# Side-chain replacements in a minibinder against a GNAT family N-acetyltransferase

The target, a GNAT family N-acetyltransferase from Cytophagales: MKILFETERIQLREMCEEDWTNVFQMNTSPEVMRLIGDGKIKTETEERTGFTRILQNYHTGTGLGIWAVVERNNNLFIGAAGITPLAETNEFQIGYRLQEHYWGQGYATEIAKGLVEYSFVQLHLDRITATTNRNNYASIRVLEKAGFRLEKTIMSANWPMNYFVLTKH

The starting binder, 73 residues long: METIKVELTEEEALEAMEIVLEALLDYVEKYGDEDPTAKILRSIFVKLVRARGFSGLSKEKFYKLMQRDFSGI

This is the structural model for those sequences.
Amino acid sequence: MKILFETERIQLREMCEEDWTNVFQMNTSPEVMRLIGDGKIKTETEERTGFTRILQNYHTGTGLGIWAVVERNNNLFIGAAGITPLAETNEFQIGYRLQEHYWGQGYATEIAKGLVEYSFVQLHLDRITATTNRNNYASIRVLEKAGFRLEKTIMSANWPMNYFVLTKH
Amino acid sequence: METIKVELTEEEALEAMEIVLEALLDYVEKYGDEDPTAKILRSIFVKLVRARGFSGLSKEKFYKLMQRDFSGI
């Protein structure tokens, strides 16, 4: 089990098969998904296919993909986060999701700042992006605290999204 | 260690990425992550990703999976 990075309270680690139930429960929670993209919840088969591909991606060694977020002290799963390529571009985007119980405790900001540092220091990137649903005010604040600036609105899967950018300089 | 430098067209680099990724995943499945050839293929793939990202990669199921929608909370 490989660790991507740690912060004061959290660790990002590779997912394993034992994480499936937590990932599926989080990704089918209406409250979690309400402000992610168009809010649609995928079928179990679709989620299982995606989970398998997350695990397969670790073999590429790129340091890109999706990782489990756990509390360091108890190893409890609290969410998922990562950095992935933006389709048809040379850009990379960060993202995260937390189980509802862990909202409002500063975890999202800690994750976002950790991903920024990881991206610039370990991946040697000069520029990273992030998208949010336009009404996801909590995530907008998280990205601003991590140093991102809103650049434009884009359409993703027929859904308007904020497009944020952070450049290393 | 000795290195060589080559210039690849965008098309050459993309085709190399597709071949190397497929071979890498096949070697890992058959021999495991620590296989010496798998490690070399991984090194090549990572270099190509860092040089040009994933743009144009024809293995769309893999590329699409990497594009999972993440909006924060």

The site includes a helical stretch of the target bearing R53, N57, H59 and T60, the neighbouring T62 and L64, and strands bearing I66, P85 and G95 to R97. The binder meets it chiefly with helix 4 and the tail that follows, supported by its other three helices.

Every structure and every effect on binding here is computed, not measured. Each variant is made from, and compared with, the best design so far, called the working design.

## L24F/L25Y

Can we order L24F/L25Y without fear of losing binding?

Prediction: No, binding likely drops sharply. In binder helix 1, L24 only grazes target H59 and T60, and L25 has no lasting contact. With two aromatic rings here, the binder finds no reliable pose. The added bulk may disturb its helix packing.

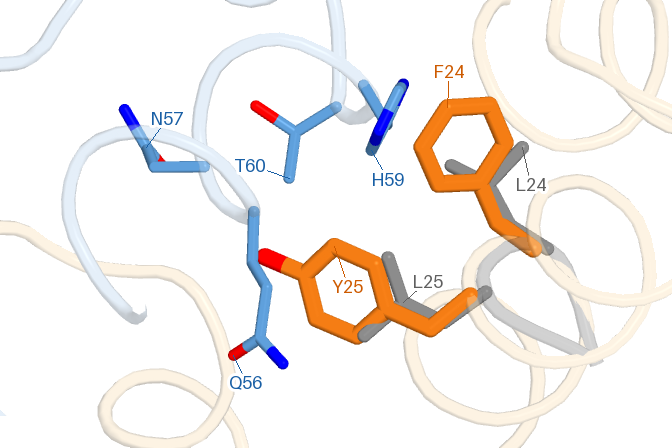
L24F/L25Y overlaid on the earlier pose near target Q56, N57, H59 and T60, with old side chains gray, new ones orange and target residues blue. These views use one predicted model apiece and draw its polar contacts as dashes; only those that persist from model to model count as bonds in the text.

## L65Y/M66S

Is L65Y/M66S a better binder, a worse one, or equivalent?

Prediction: A worse binder. In helix 4, L65 rests against target R53, while M66 spans target N57, L64 and P85. The variant cannot be placed with confidence, perhaps because a small, polar serine cannot cover the surface that methionine does.

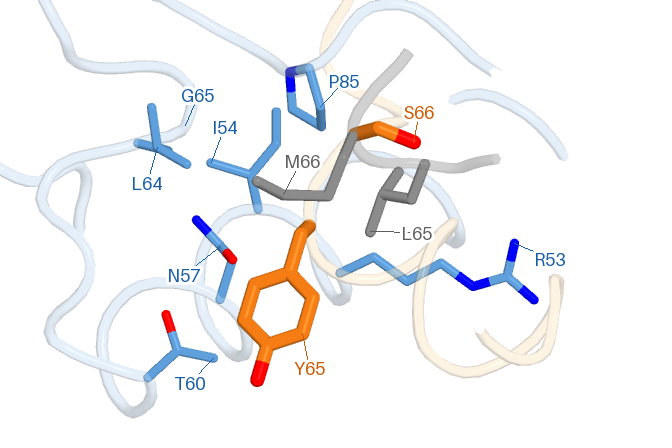
L65Y/M66S overlaid on the earlier pose, with target R53, N57, L64 and P85.

## G56L/F62L

Does G56L/F62L loosen the hold on the target?

Prediction: No, the hold is about the same. Binder G56 in helix 3 skims target E88, and F62 in helix 4 leans on target T60; neither leucine keeps a steady contact. The pose shifts and binder I73 gains packing against target S139 and L143, which may compensate. We keep the starting design.

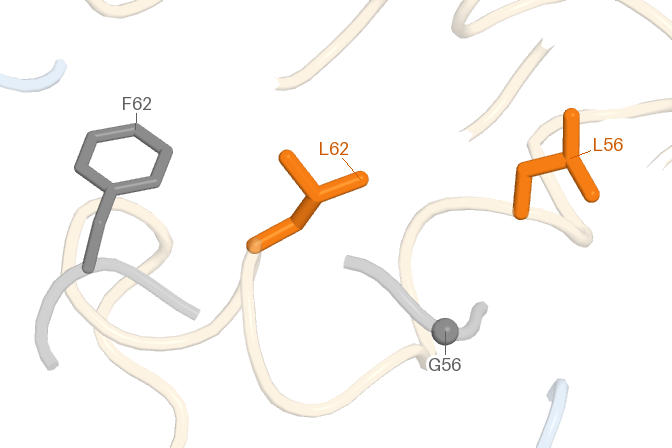
G56L/F62L, with the old binder overlaid on the new pose and no target residue close enough to draw.

## E29A/I40T/F54L

Is E29A/I40T/F54L safe to order?

Prediction: No, binding likely drops. Of these binder residues, only F54 in helix 3 touches the target consistently, covering L64 and P85. The variant has no dependable pose. Leucine's shorter reach could matter, though the other replacements may affect the fold.

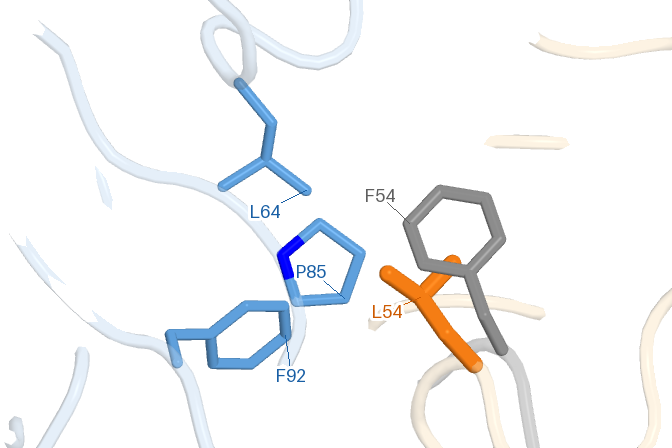
F54L overlaid on the earlier pose, with target L64, P85 and F92.

## D33H/V49I/D69E

How does D33H/V49I/D69E compare: better, worse or equivalent?

Prediction: Worse. Binder loop residue D33 hydrogen-bonds to target H59, V49 in helix 2 brushes target T62 and L64, and the backbone of D69 in helix 4 bonds to target R97. No convincing pose remains. Losing the aspartate beside target H59 is one possible cause among three.

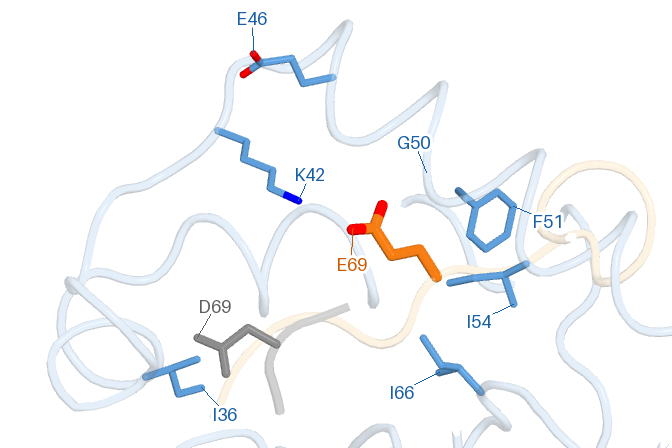
D69E overlaid on the earlier pose, near target K42, G50 and I54.

## F54R/S58A/L65E

May I ask whether F54R/S58A/L65E weakens the hold?

Prediction: No, the hold becomes firmer. The pose shifts, and binder position 54 trades target L64 and P85 for F92, a ring that suits arginine's long chain and flat tip. Binder A58 meets target N90, where serine had no steady partner. Binder E65 still packs against target R53, now with a complementary charge. Binder L21 and L25 also reach target T60 and Q56.

No single replacement can claim the gain, and all three enter the working design.

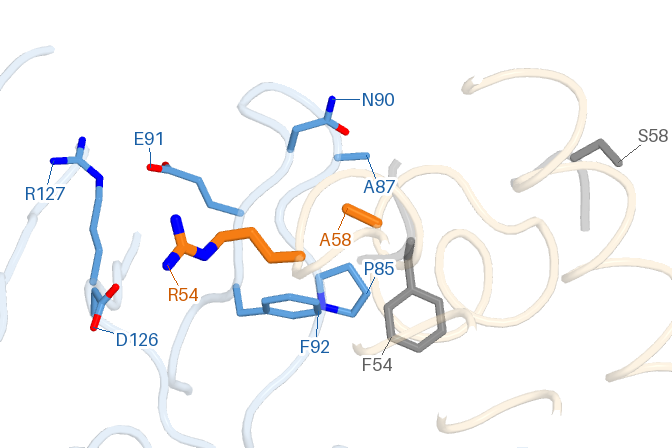
F54R and S58A, with the old binder overlaid on the new pose, near target P85, N90 and F92.

## L24Q/I73H

Can we order L24Q/I73H and expect to keep binding?

Prediction: No, binding likely falls steeply. Binder L24 is marginal to the interface, but the terminal I73 nestles among target G95, Y96, T132, S139 and L143, pairing its backbone with target T131 and N133. The variant has no reliable pose. Polar histidine may suit that partly hydrophobic niche poorly, and glutamine may unsettle helix 1.

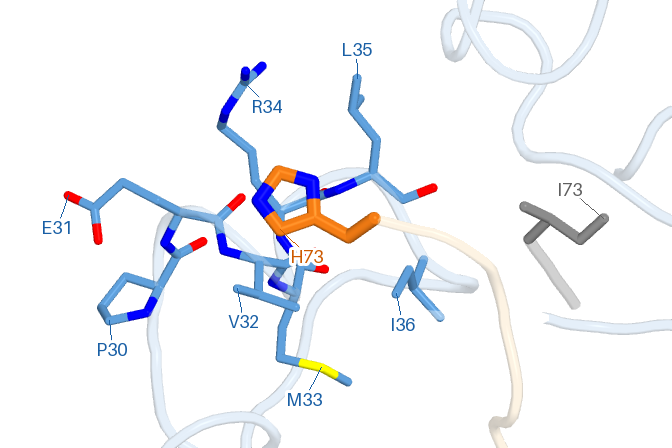
I73H overlaid on the earlier pose, near target M33, L35 and I36.

## L24F/A58R

Better, worse or equivalent: where does L24F/A58R fall?

Prediction: Much worse. Binder A58 sits against target N90, where arginine may be too large, and no trustworthy pose emerges. Every variant replacing binder L24 has now lost its pose, hinting at a structural role for this leucine despite its faint target contact.

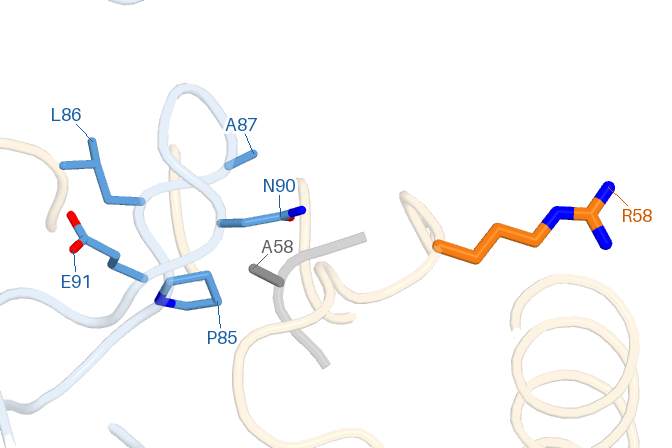
A58R overlaid on the earlier pose, with target P85, A87 and N90.

## Y63W/E65G

Does Y63W/E65G reduce the binder's grip?

Prediction: Yes, greatly. Binder Y63 in helix 4 packs on target N57 and P85 and hydrogen-bonds to target N57, T60 and T62. Tryptophan touches more surface but makes none of those bonds. Glycine at binder position 65 swaps packing on target R53 for a backbone bond, and may destabilize the helix. Extra bulk seems a poor substitute for tyrosine's hydroxyl.

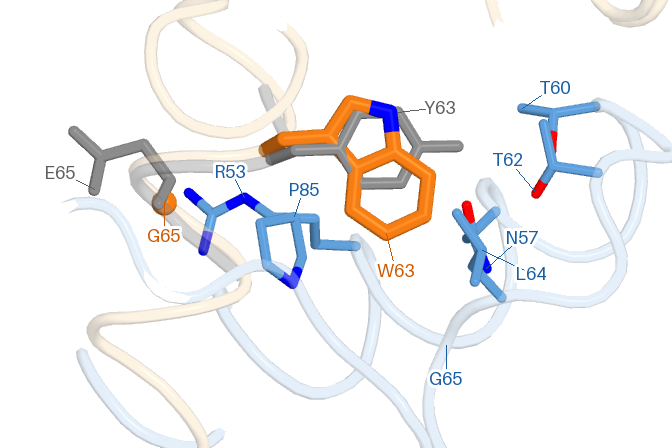
Y63W/E65G beside target R53, N57, T60, T62 and P85.

## V49T/Q67G/F70P

Could we order V49T/Q67G/F70P without sacrificing binding?

Prediction: No, a large loss is likely. Binder V49 hardly meets the target, but Q67 hydrogen-bonds to target E88 and the backbone of A87. Binder F70, in the tail, lies among target I66, A80, A81 and G95 to R97. The variant lacks a credible pose, plausibly because glycine removes the bonding side chain while proline removes the ring and constrains the backbone.

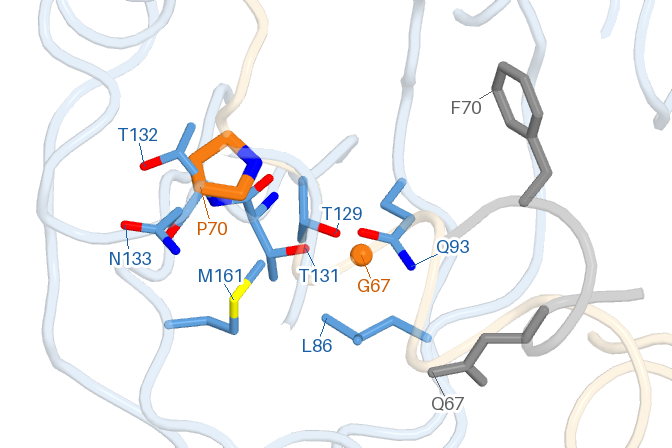
Q67G and F70P overlaid on the earlier pose, near target L86, Q93 and T131.

## L57V/F70N

Is L57V/F70N better, worse or equivalent?

Prediction: Worse. Binder L57 in helix 3 touches target T62 and L64, contacts the shorter valine loses. In the shifted pose, binder N70 retains packing only on target G95 and pairs its backbone with target Y96. That bond probably cannot repay the lost nonpolar contact.

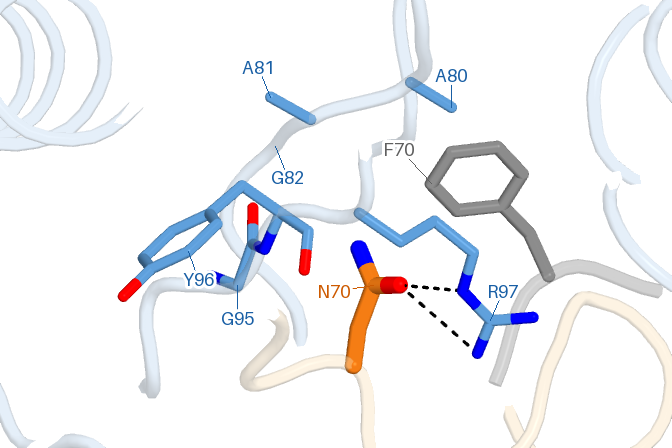
F70N, with the old binder overlaid on the new pose, near target A80, G95, Y96 and R97.

## I40T/A51G

Might I ask whether I40T/A51G lessens the hold?

Prediction: No, the hold tightens. Neither position in binder helix 2 has a steady target contact, before or after. Elsewhere, binder A58 moves from target N90 to A87, M66 reaches target R53, and the D69 backbone bonds to target K42, while L21 and L57 each lose a contact. The effect seems indirect, and the contacts do not settle its cause. Both replacements join the working design.

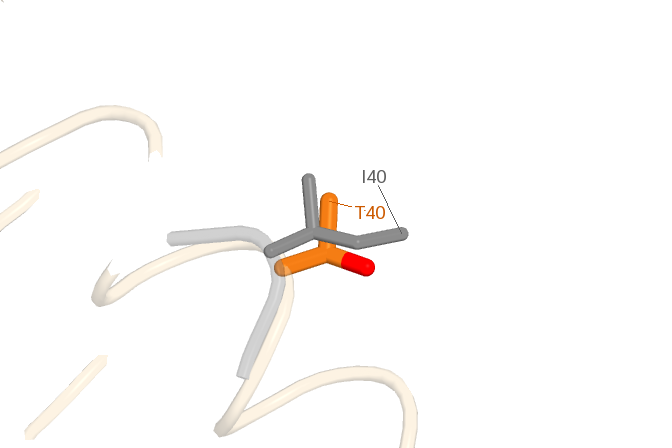
I40T, with no target residue close enough to draw.

## A58L/F62L

Can we safely order A58L/F62L?

Prediction: No, binding likely drops a great deal. Leucine at binder position 58 loses alanine's packing on target A87 and only skims nearby residues. Binder F62 now covers target R53, Q56 and N57, all of which L62 gives up. Binder R54 also leaves target F92 and L123. F62L was tolerated earlier, but with another partner and in a pose where the ring touched less.

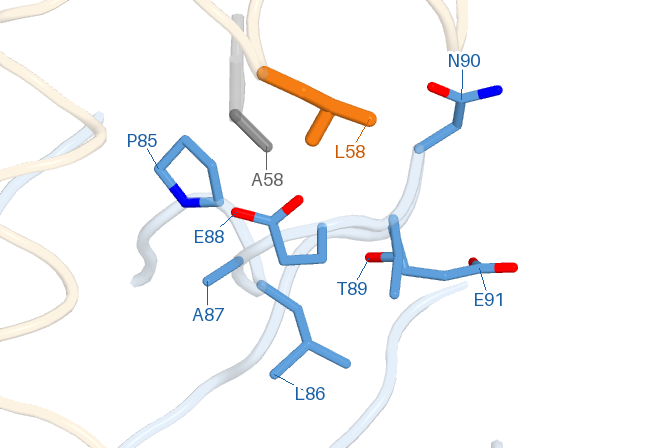
A58L beside target P85, A87, T89 and N90.

## A58N/E65D/F70L

What should we expect of A58N/E65D/F70L: better, worse or equivalent?

Prediction: Far worse. Binder D65 gains a salt bridge to target R53, but N58 merely brushes target P85 to T89, and L70 keeps target I66 and G95 while losing A80, Y96 and R97. The pose shifts, breaking hydrogen bonds to target E88 and K42. One favorable charge pair apparently cannot offset these losses.

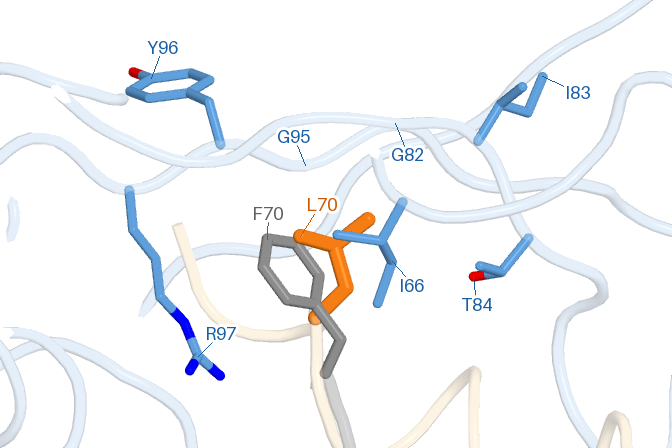
F70L among target I66, G82, G95 and Y96.

## V28Y/Y63A

Does V28Y/Y63A weaken the binder's hold?

Prediction: Yes, severely. In binder helix 1, Y28 adds a hydrogen bond to valine's packing on target H59. Binder A63, however, touches only target P85, giving up tyrosine's bonds to target N57 and T60. Binder R54 also loses target F92 and L123. As with tryptophan, the missing hydroxyl is a plausible culprit.

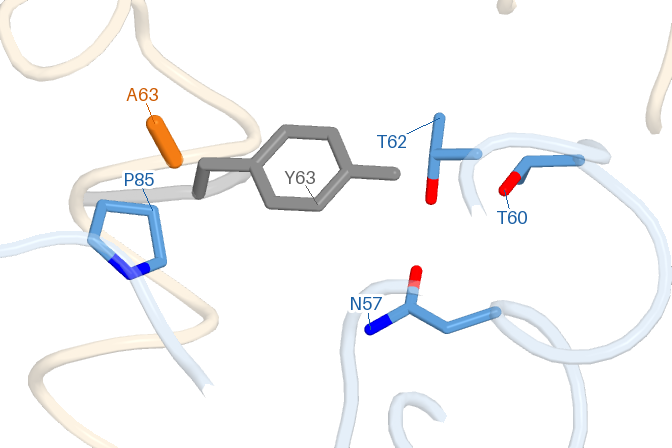
Y63A beside target N57, T60, T62 and P85.

## D33S/F70M

Can we order D33S/F70M without worrying about binding?

Prediction: No, binding likely declines. Binder S33 preserves the hydrogen bond to target H59 but not the packing. Binder M70 keeps most of phenylalanine's neighbours except target Y96, and the D69 backbone releases target K42. A flexible chain may fill this pocket less well than a flat ring.

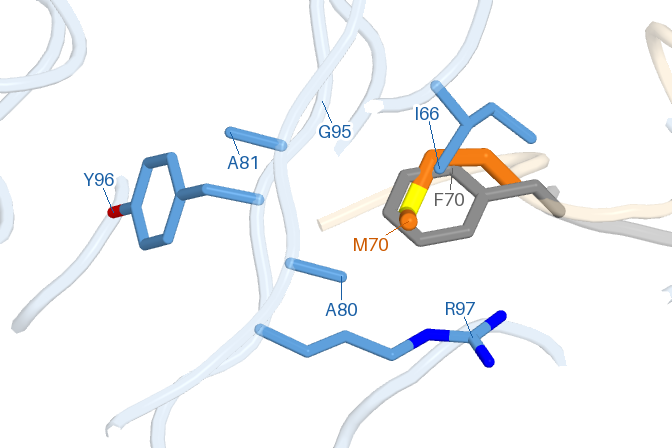
F70M among target I66, A80, G95, Y96 and R97.

## E60L/R68K

Is E60L/R68K a better, worse or equivalent binder?

Prediction: A much better binder. Binder loop position 60 has no steady target contact with either side chain, and K68 in helix 4 keeps arginine's backbone bond to target K42. The one addition is binder R54 packing against target L125, which hardly explains so large a gain. Both replacements are carried into the working design.

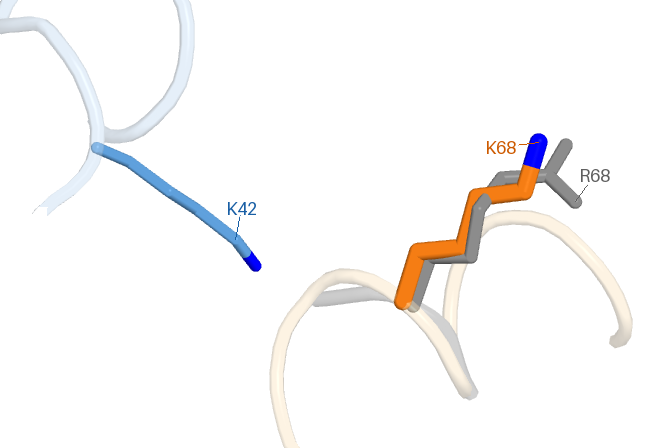
R68K beside target K42.

## L25M/F62K

If I may ask, does L25M/F62K reduce the hold?

Prediction: Yes, by a wide margin. Binder position 25 moves from target Q56 to T60. Binder K62 only grazes target T60, abandoning the ring's contacts with target R53, Q56 and N57; its positive charge may be unwelcome near that arginine. The pose shifts, and binder V28 and D33 lose target H59.

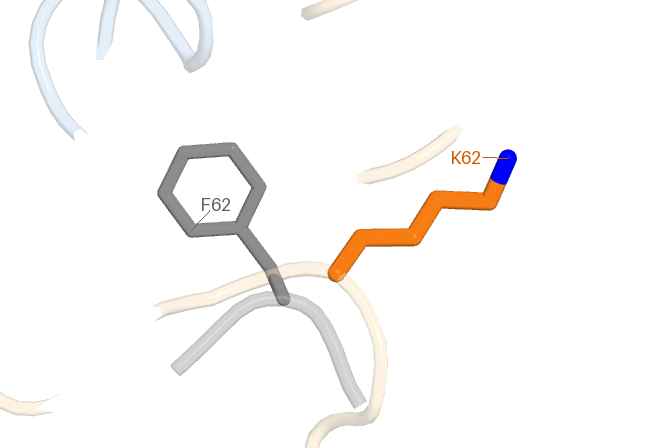
F62K, with the old binder overlaid on the new pose and no target residue close enough to draw.

## The final design and what this target wants

The best design overall carries I40T/A51G/F54R/S58A/E60L/L65E/R68K: METIKVELTEEEALEAMEIVLEALLDYVEKYGDEDPTAKTLRSIFVKLVRGRGRSGLAKLKFYKEMQKDFSGI

It is predicted to bind far better than the start, with a confidently modelled interface.

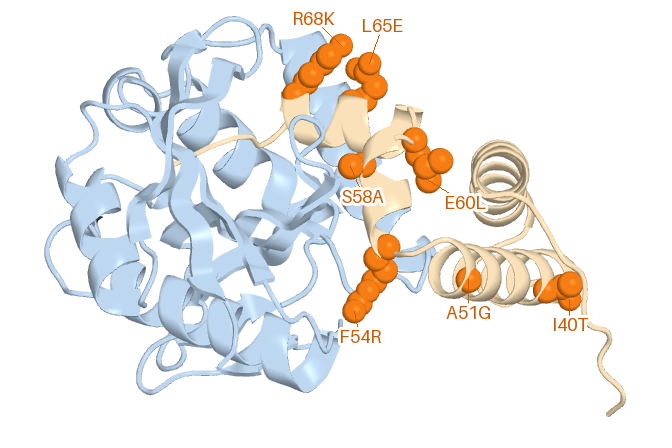
The final complex, with the target pale blue, the binder pale orange and side chains that differ from the start as orange spheres.

Every variant combines replacements, so preferences at single positions remain inferences.

The predictions favor an interface carried by binder helix 4 and the tail. They favor phenylalanine at 70 for the pocket around target I66, G95 and Y96, and hydrophobic I73 beside target L143. Binder position 63 appears to need tyrosine, which both packs and hydrogen-bonds at target N57 and T60. Around target R53, the favored binder residues are aromatic F62, long nonpolar M66 and acidic E65 and D69, while Q67 supplies hydrogen bonds to target A87 and E88.

At the edges, the predictions favor binder V28, D33 and R42 around target H59, a long arginine at 54 against target F92 and L125, and a small alanine at 58. They also favor the pairs I40T/A51G and E60L/R68K, for reasons the contacts leave open.

They disfavor replacing binder L24, Y63 or F70, enlarging position 58, and putting glycine at 65 or 67. In these models, a new hydrogen bond or salt bridge does not rescue a variant that gives up its central packing.